A nanobody against a VRR-NUC domain protein

Our target is a VRR-NUC domain-containing protein from Pseudomonadota. The site of interest spans strands, neighbouring helices and the tail of the chain.

Here is the target: MRESTIEDYLVKRVKEMGGEIRKVRWIGRNGAPDRLVMLPEWSCWVELKAPGEKAKPHQIREHERIRKAGLSVAVIDSLEGVDELLGVV

And here is the starting nanobody: EVQLVESGGGLVQAGGSLRLSCVASGITISGDVLAWYRQPPGNERDWVATIRGRSTKYADSVKGRFTVSRDNAKNTLYLQMNSLEPEDTATYYCWDINYIIWGQGTLVTVSS

The two are predicted to dock like this:
């Protein structure tokens, strides 16, 4: 299963819930998570990977900076992971 | 090192109550999507409850009896289990969906 299939599913499910989702890129900096998911009273940065793949070291460092700022980050590598993140088990 | 450690399991009579704790170390779980699963002896893991932000969701078999909550200041996820039944006997696991990480489990035994 490709990373893009998981990303497309995330986008679909967020929109079905009435949420907002944006593809993100930092200007002048590496390591931005792929997407920002925004729901009422909760938001989460999402790094998407093909099944079994892990975030690269520079991505992990950026995720930790985001978490130290008090924001949520998830690494998602499956359709089941998308459903669990969004609470539609 | 990133770890989730469950505690609070034990032997309890039917109709009793227990509170399970899941303490995270090496990560901050505020904002994470967290869940409880359980594995009855000789069976597969079953979903029990999920918390995302302030939203909670429960399996039908525990609805009304179990309550999931979190204390961000203590970096801890809780499961309050009331009106326990022998069918609730299982090893209970916490799971942080954001990090894709499981705890090691805590055994709950409910005797009749």
């Amino acid at each position: 299963m490709r990373e893009s299939t998981i990303e497309d599913y995330l986008v679909k499910r967020v929109k079905e819930m009435g949420g907002e989702i944006r593809k993100v890129r930092w200007i002048g900096r590496n390591g931005a998570p792929d997407r920002l998911v925004m729901l009422p009273e909760w938001s989460c940065w999402v790094e998407l990977k093909a099944p079994g793949e892990k975030a690269k070291p520079h991505q992990i460092r950026e995720h930790e900076r985001i978490r130290k700022a008090g924001l949520s980050v998830a690494v998602i590598d499956s359709l089941e992971g998308v459903d669990e993140l969004l609470g539609v088990v | 090192e990133v770890q989730l450690v469950e505690s609070g399991g034990g032997l309890v009579q039917a109709g009793g109550s227990l509170r399970l704790s899941c303490v995270a170390s090496g990560i901050t779980i505020s904002g994470d999507v967290l869940a409880w699963y359980r594995q009855p002896p000789g069976n597969e893991r079953d979903w029990v409850a999920t918390i995302r932000g302030r939203s909670t969701k429960y399996a039908d078999s525990v609805k009304g009896r179990f309550t999931v909550s979190r204390d961000n200041a203590k970096n801890t996820l809780y499961l309050q289990m009331n009106s326990l039944e022998p069918e609730d006997t299982a090893t209970y696991y916490c799971w942080d969906i954001n990090y894709i990480i499981w705890g090691q489990g805590t055994l709950v035994t409910v005797s009749s």

Every structure here is computed, and so is every verdict on whether binding rises, falls or holds; nothing is measured. Numbering runs sequentially along each chain, with no antibody scheme. Mutations are always in the binder, and each mutant is made from and compared with the template, our best design so far.

At the outset, the binder's CDR1 and CDR2 meet the target around W42, while its CDR3 lies along the target's V73 to V75 strand.

We begin with S to R at position 55, in CDR2. If I had to sum up the prediction in a word, it'd be neutral. The serine has no steady partner, and the arginine only grazes the target's P40. Elsewhere, the binder's W95 gains a hydrogen bond and its G31 loses one. The template stays.

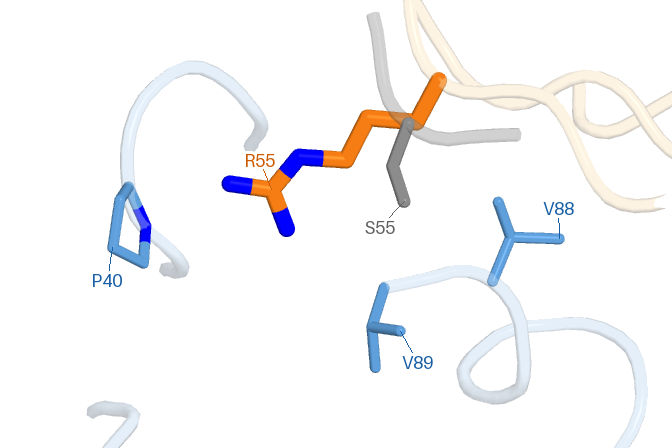
S to R at position 55 near the target's P40, V88 and V89, with the old side chain gray, the new one orange and the target blue. Here and below, any dashes link polar atoms that lie close in one sampled model; a bond that most other predictions lack is treated as absent in the text.

Next come G to S at position 53, in CDR2, and Y to I at position 99, in CDR3. All told, this mutant is predicted to bind far more weakly, and it finds no reliable pose. G53 only brushes the target's W42, but Y99 rests against the target's R67 and hydrogen-bonds to it. Isoleucine cannot make that bond, though either mutation could be responsible.

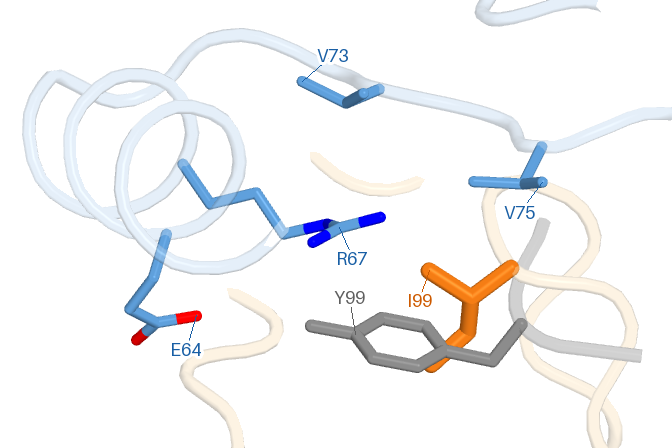
Y to I at position 99, with the target's E64, R67, V73 and V75.

If N to D at position 98 is engineered into CDR3, the target is expected to find a much looser partner. N98 hydrogen-bonds to the target's S72 and the backbone of V73, lies against V73 and A74, and pairs backbone to backbone with V75. With aspartate, no convincing pose remains. It has the same shape but trades a hydrogen-bond donor for a charge, which probably suits this snug spot poorly.

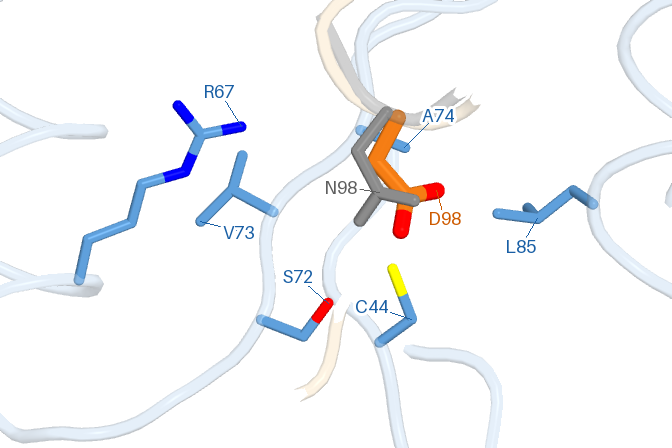
N to D at position 98, laid onto the template's pose, by the target's S72, V73 and A74.

Let's talk about T to S at position 50, in CDR2. It hurts predicted binding and leaves the pose uncertain. Only a methyl group goes, and T50 has no lasting hold on the target here, so the contacts don't explain this one.

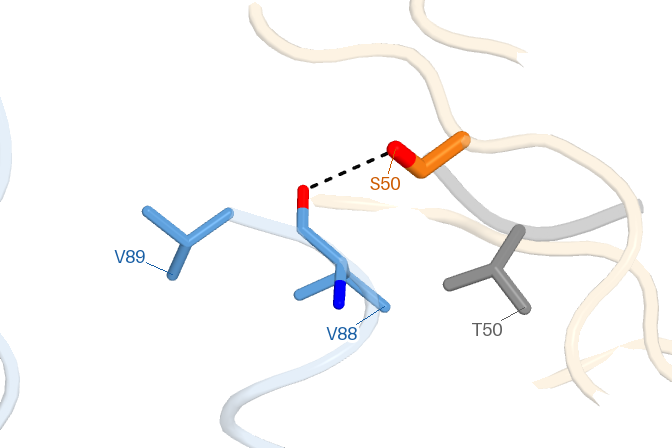
T to S at position 50, with the target's V88 and V89.

Now take R to K at position 52, in CDR2, with I to V at position 100, in CDR3. In a word, the prediction is worse, again without a dependable pose. R52 lies against the target's W42 and L86 and hydrogen-bonds to the L86 backbone, while I100 just skims the target's V75 and D77. Lysine keeps the charge but lacks arginine's flat guanidinium group, which may matter beside a tryptophan.

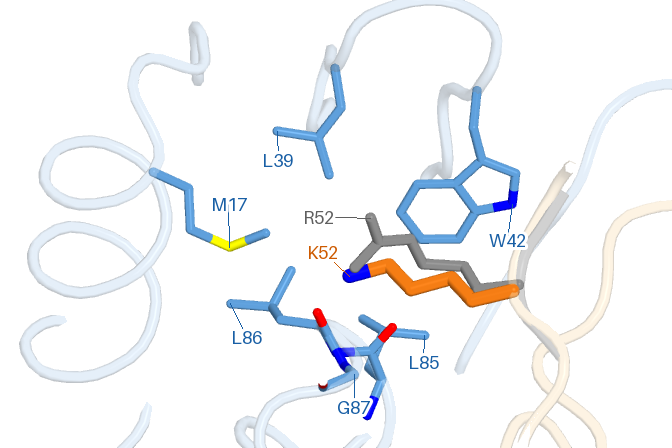
R to K at position 52, laid onto the template's pose, near the target's W42 and L86.

Another mutant pairs R to I at position 52 with Y to F at position 99. Overall, its computed binding is far weaker, and its placement is unresolved. Both new side chains are hydrophobic, and neither can supply the old hydrogen bonds to the target's L86 and R67. We can't tell which loss costs more.

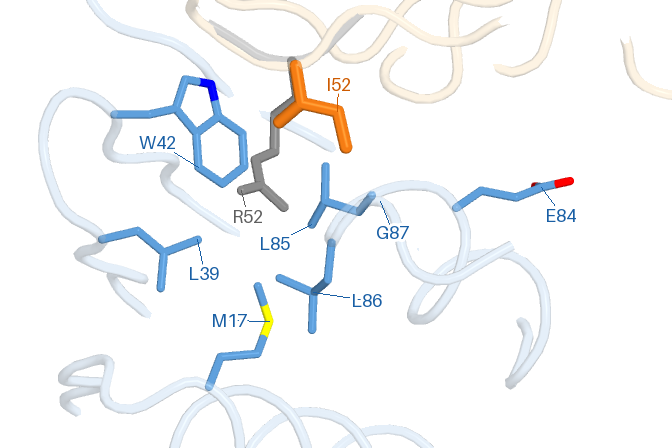
R to I at position 52, laid onto the template's pose, near the target's W42, L85 and L86.

Put R to G at position 52 and R to Q at position 54 into CDR2, and the target is predicted to meet a much looser partner. No trustworthy pose emerges. Glycine leaves nothing to cover the target's W42, and neutral glutamine cannot keep R54's salt bridge to the target's E41.

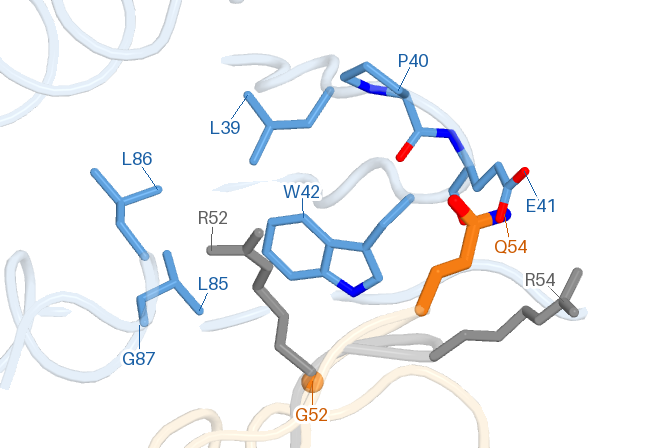
R to G at position 52 and R to Q at position 54, laid onto the template's pose, by the target's E41, W42 and L86.

Let's turn to N to L at position 98 with I to T at position 100. Predicted binding hardly changes, so the template stays. Leucine gives up the asparagine's hydrogen bonds but settles against the target's S72 and A74, while threonine makes no steady contact. The binder's Y99 also loses its bond to the target's R67. Apparently nonpolar packing can stand in at position 98, at least in this combination.

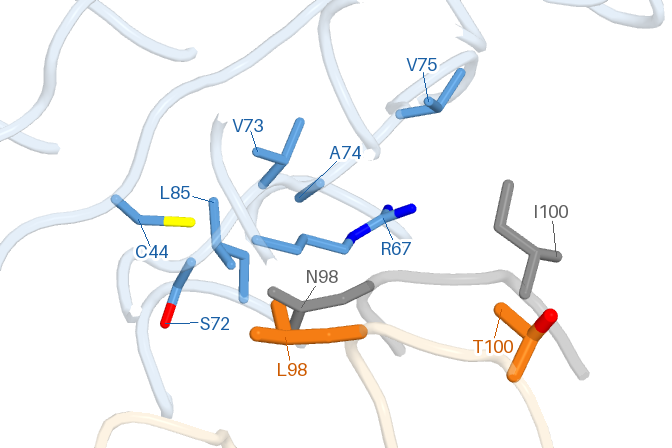
N to L at position 98 and I to T at position 100, along the target's S72 to V75.

Then we have V to I at position 33, in CDR1, with N to L at position 98. The computed verdict is much worse, with no settled pose. V33 nestles against the target's W42 and L85. Since the leucine was just tolerated, I suspect isoleucine crowds this spot, although the combination could be at fault.

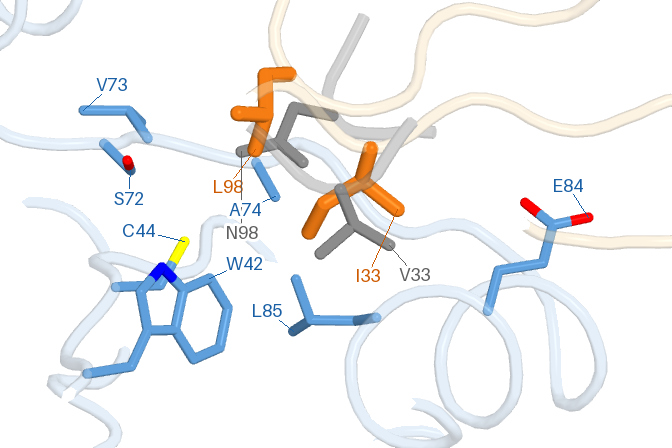
V to I at position 33 and N to L at position 98, with the target's W42, S72, A74 and L85.

Staying in CDR1, take T to D at position 28 and G to N at position 31. All told, this mutant is predicted to bind far more strongly, and it becomes the template. Position 28 has no steady partner before or after. G31 offers only backbone bonds, to the target's W42 and S72. N31 keeps the S72 bond, hydrogen-bonds to the G70 backbone and fits against L71 and S72. That makes asparagine the likelier contributor, though it isn't tested alone.

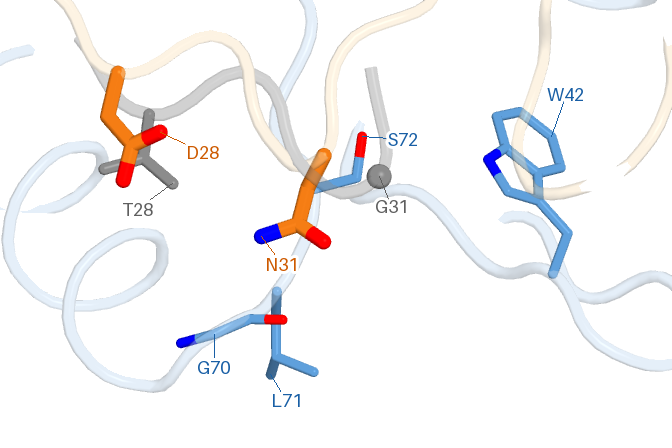
G to N at position 31 and T to D at position 28, with the target's G70, L71 and S72.

If we introduce R to L at position 52 and N to R at position 98, the target should find a much looser partner, going by the model. The pose becomes unreliable. Leucine can't reproduce the side-chain bond to the target's L86 backbone, and arginine brings bulk and charge near the target's own R67. Both are plausible causes.

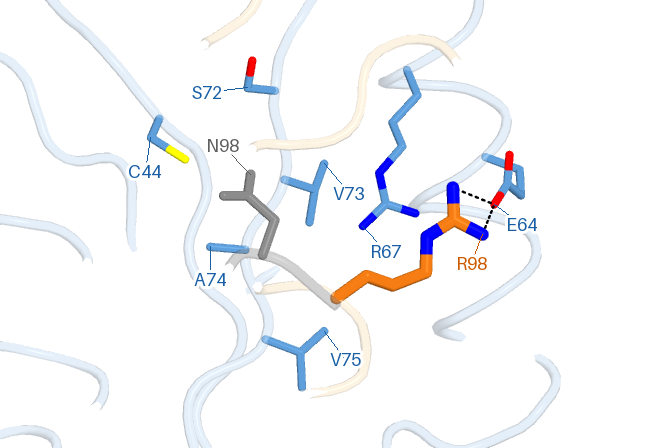
N to R at position 98, with the target's R67, S72, V73 and A74.

Let's consider S to R at position 55 with Y to R at position 99. The pair helps predicted binding and joins the template. R55 now leans on the target's V89 and hydrogen-bonds to its backbone, while the binder's W47 lets go of V89. Y99, which in this template hydrogen-bonds to the target's E64 and R67, gives way to an arginine that forms a salt bridge with E64 and still lies against R67, despite their like charges. R55 alone was neutral earlier, but on a different template, so the credit stays shared.

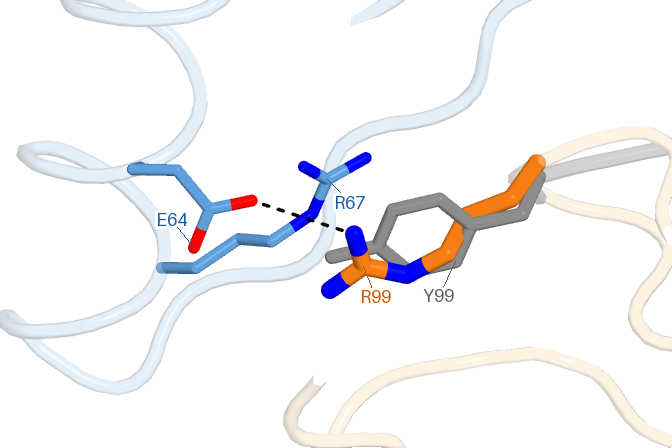
Y to R at position 99, with the target's E64 and R67.

How about I to K at position 100? In a word, the prediction is better, and we carry it forward. Isoleucine here rests on the target's V75 and D77, whereas lysine forms a salt bridge with D77. This mutation comes alone, so the gain is its own, probably because a positive charge suits an acidic neighbour.

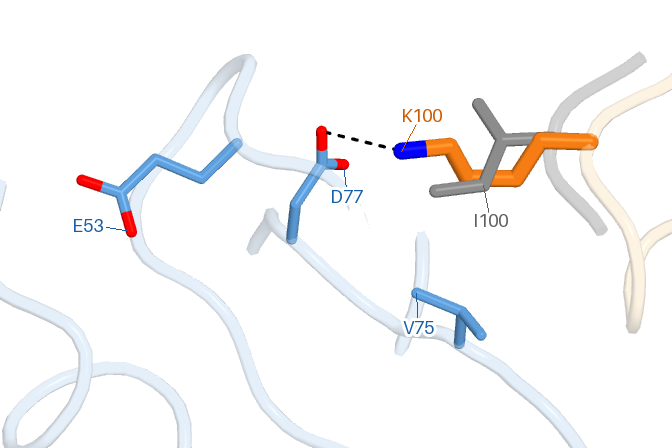
I to K at position 100, with the target's E53, V75 and D77.

Next are I to H at position 97 and N to Y at position 98, both in CDR3. Taken together, they leave modelled binding far weaker. Histidine keeps isoleucine's contact with the target's E84 and L85 and bonds to the G81 backbone. Tyrosine reaches the target's H63 but loses asparagine's bonds along the strand. New contacts form elsewhere, yet K100's salt bridge to the target's D77 breaks, suggesting that the rings displace the loop.

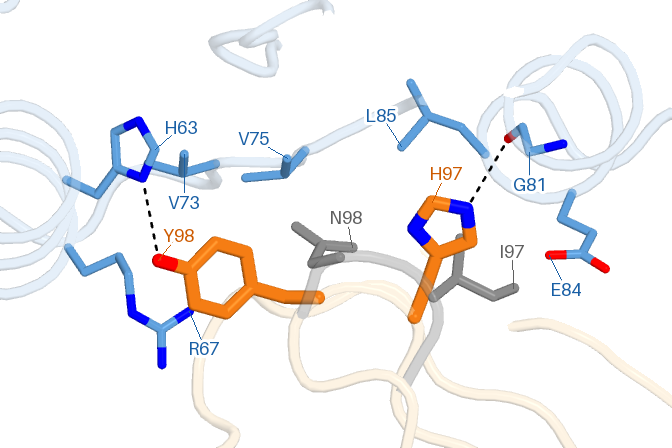
I to H at position 97 and N to Y at position 98, with the target's H63, V73, G81 and L85.

With N to Y at position 31 and R to E at position 99, the target is expected to find a much looser partner. Tyrosine touches the target's G70 and S72 but lacks asparagine's bond to the G70 backbone. Glutamate swaps the salt bridge with the target's E64 for one with R67. That sounds fair, but the binder also loses its links to the target's V75 backbone, D77 and E84, which may outweigh it.

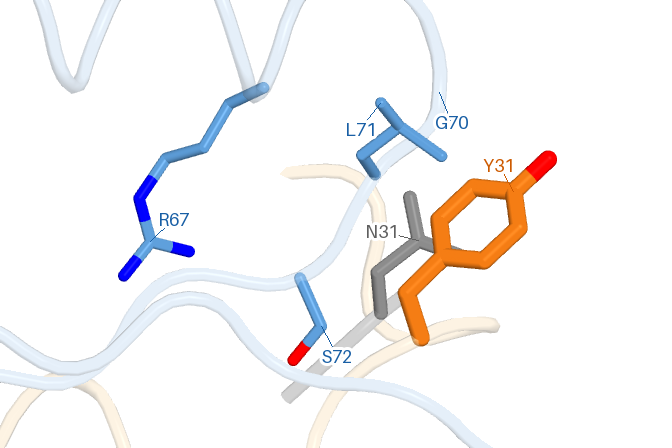
N to Y at position 31, with the target's R67, G70, L71 and S72.

Let's look at R to Y at position 55 with I to L at position 97. They hurt predicted binding. Tyrosine bonds to the target's G87 backbone instead of holding V89, while leucine sits against E84 and L85 as isoleucine does. The visible change is at position 55, though leucine's different shape may count too.

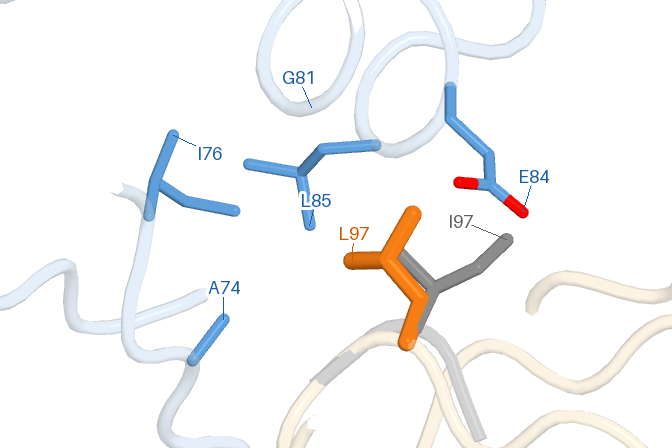
I to L at position 97, with the target's A74, E84 and L85.

Now combine N to L at position 98 with R to Y at position 99. The one-word prediction is worse, and by a wide margin. Leucine meets the target's C44, S72 and A74 without the strand hydrogen bonds, and tyrosine stays against R67 without the E64 salt bridge. The binder's N31 and I97 lose packing too. Both new residues were acceptable in earlier designs, so context seems to matter.

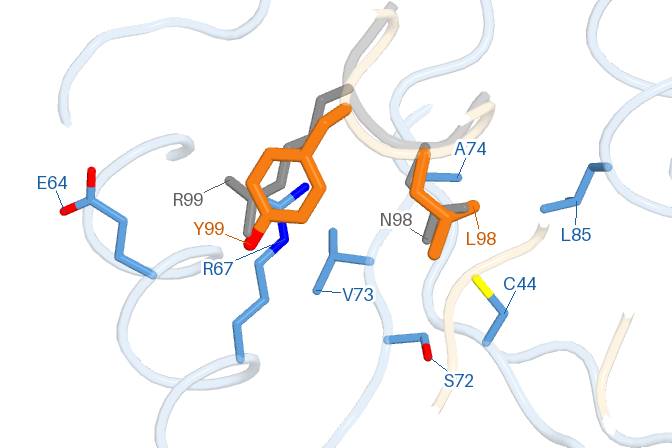
N to L at position 98 and R to Y at position 99, with the target's C44, E64, R67, S72 and A74.

The best design, then, carries D28, N31, R55, R99 and K100. It is predicted to bind far better than the start, with a confidently modelled interface.

Here is its sequence: EVQLVESGGGLVQAGGSLRLSCVASGIDISNDVLAWYRQPPGNERDWVATIRGRRTKYADSVKGRFTVSRDNAKNTLYLQMNSLEPEDTATYYCWDINRKIWGQGTLVTVSS

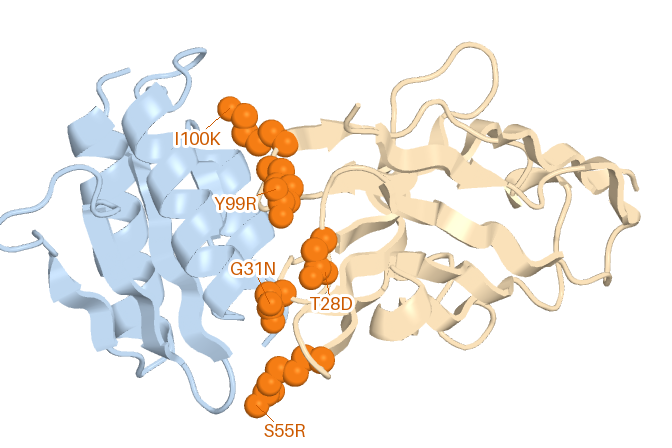
The final complex, with the target pale blue, the binder pale orange and the side chains that differ from the start as orange spheres.

So what does this target want? The predictions favor small, neutral hydrogen-bonding side chains along its G70 to V75 stretch, here the binder's N31 and N98. They favor positive charge facing its acids, with K100 at D77 the cleanest case and R99 at E64 another. Around the target's W42 and tail, they favor arginines at binder positions 52 and 55, with compact, branched V33 and I97 against W42 and L85 respectively and threonine kept at position 50.

They argue against charge or a bulky ring at position 98, and against replacing R52. Much of that evidence comes from paired mutations, so treat it with care, and check what each new contact costs the rest of the interface.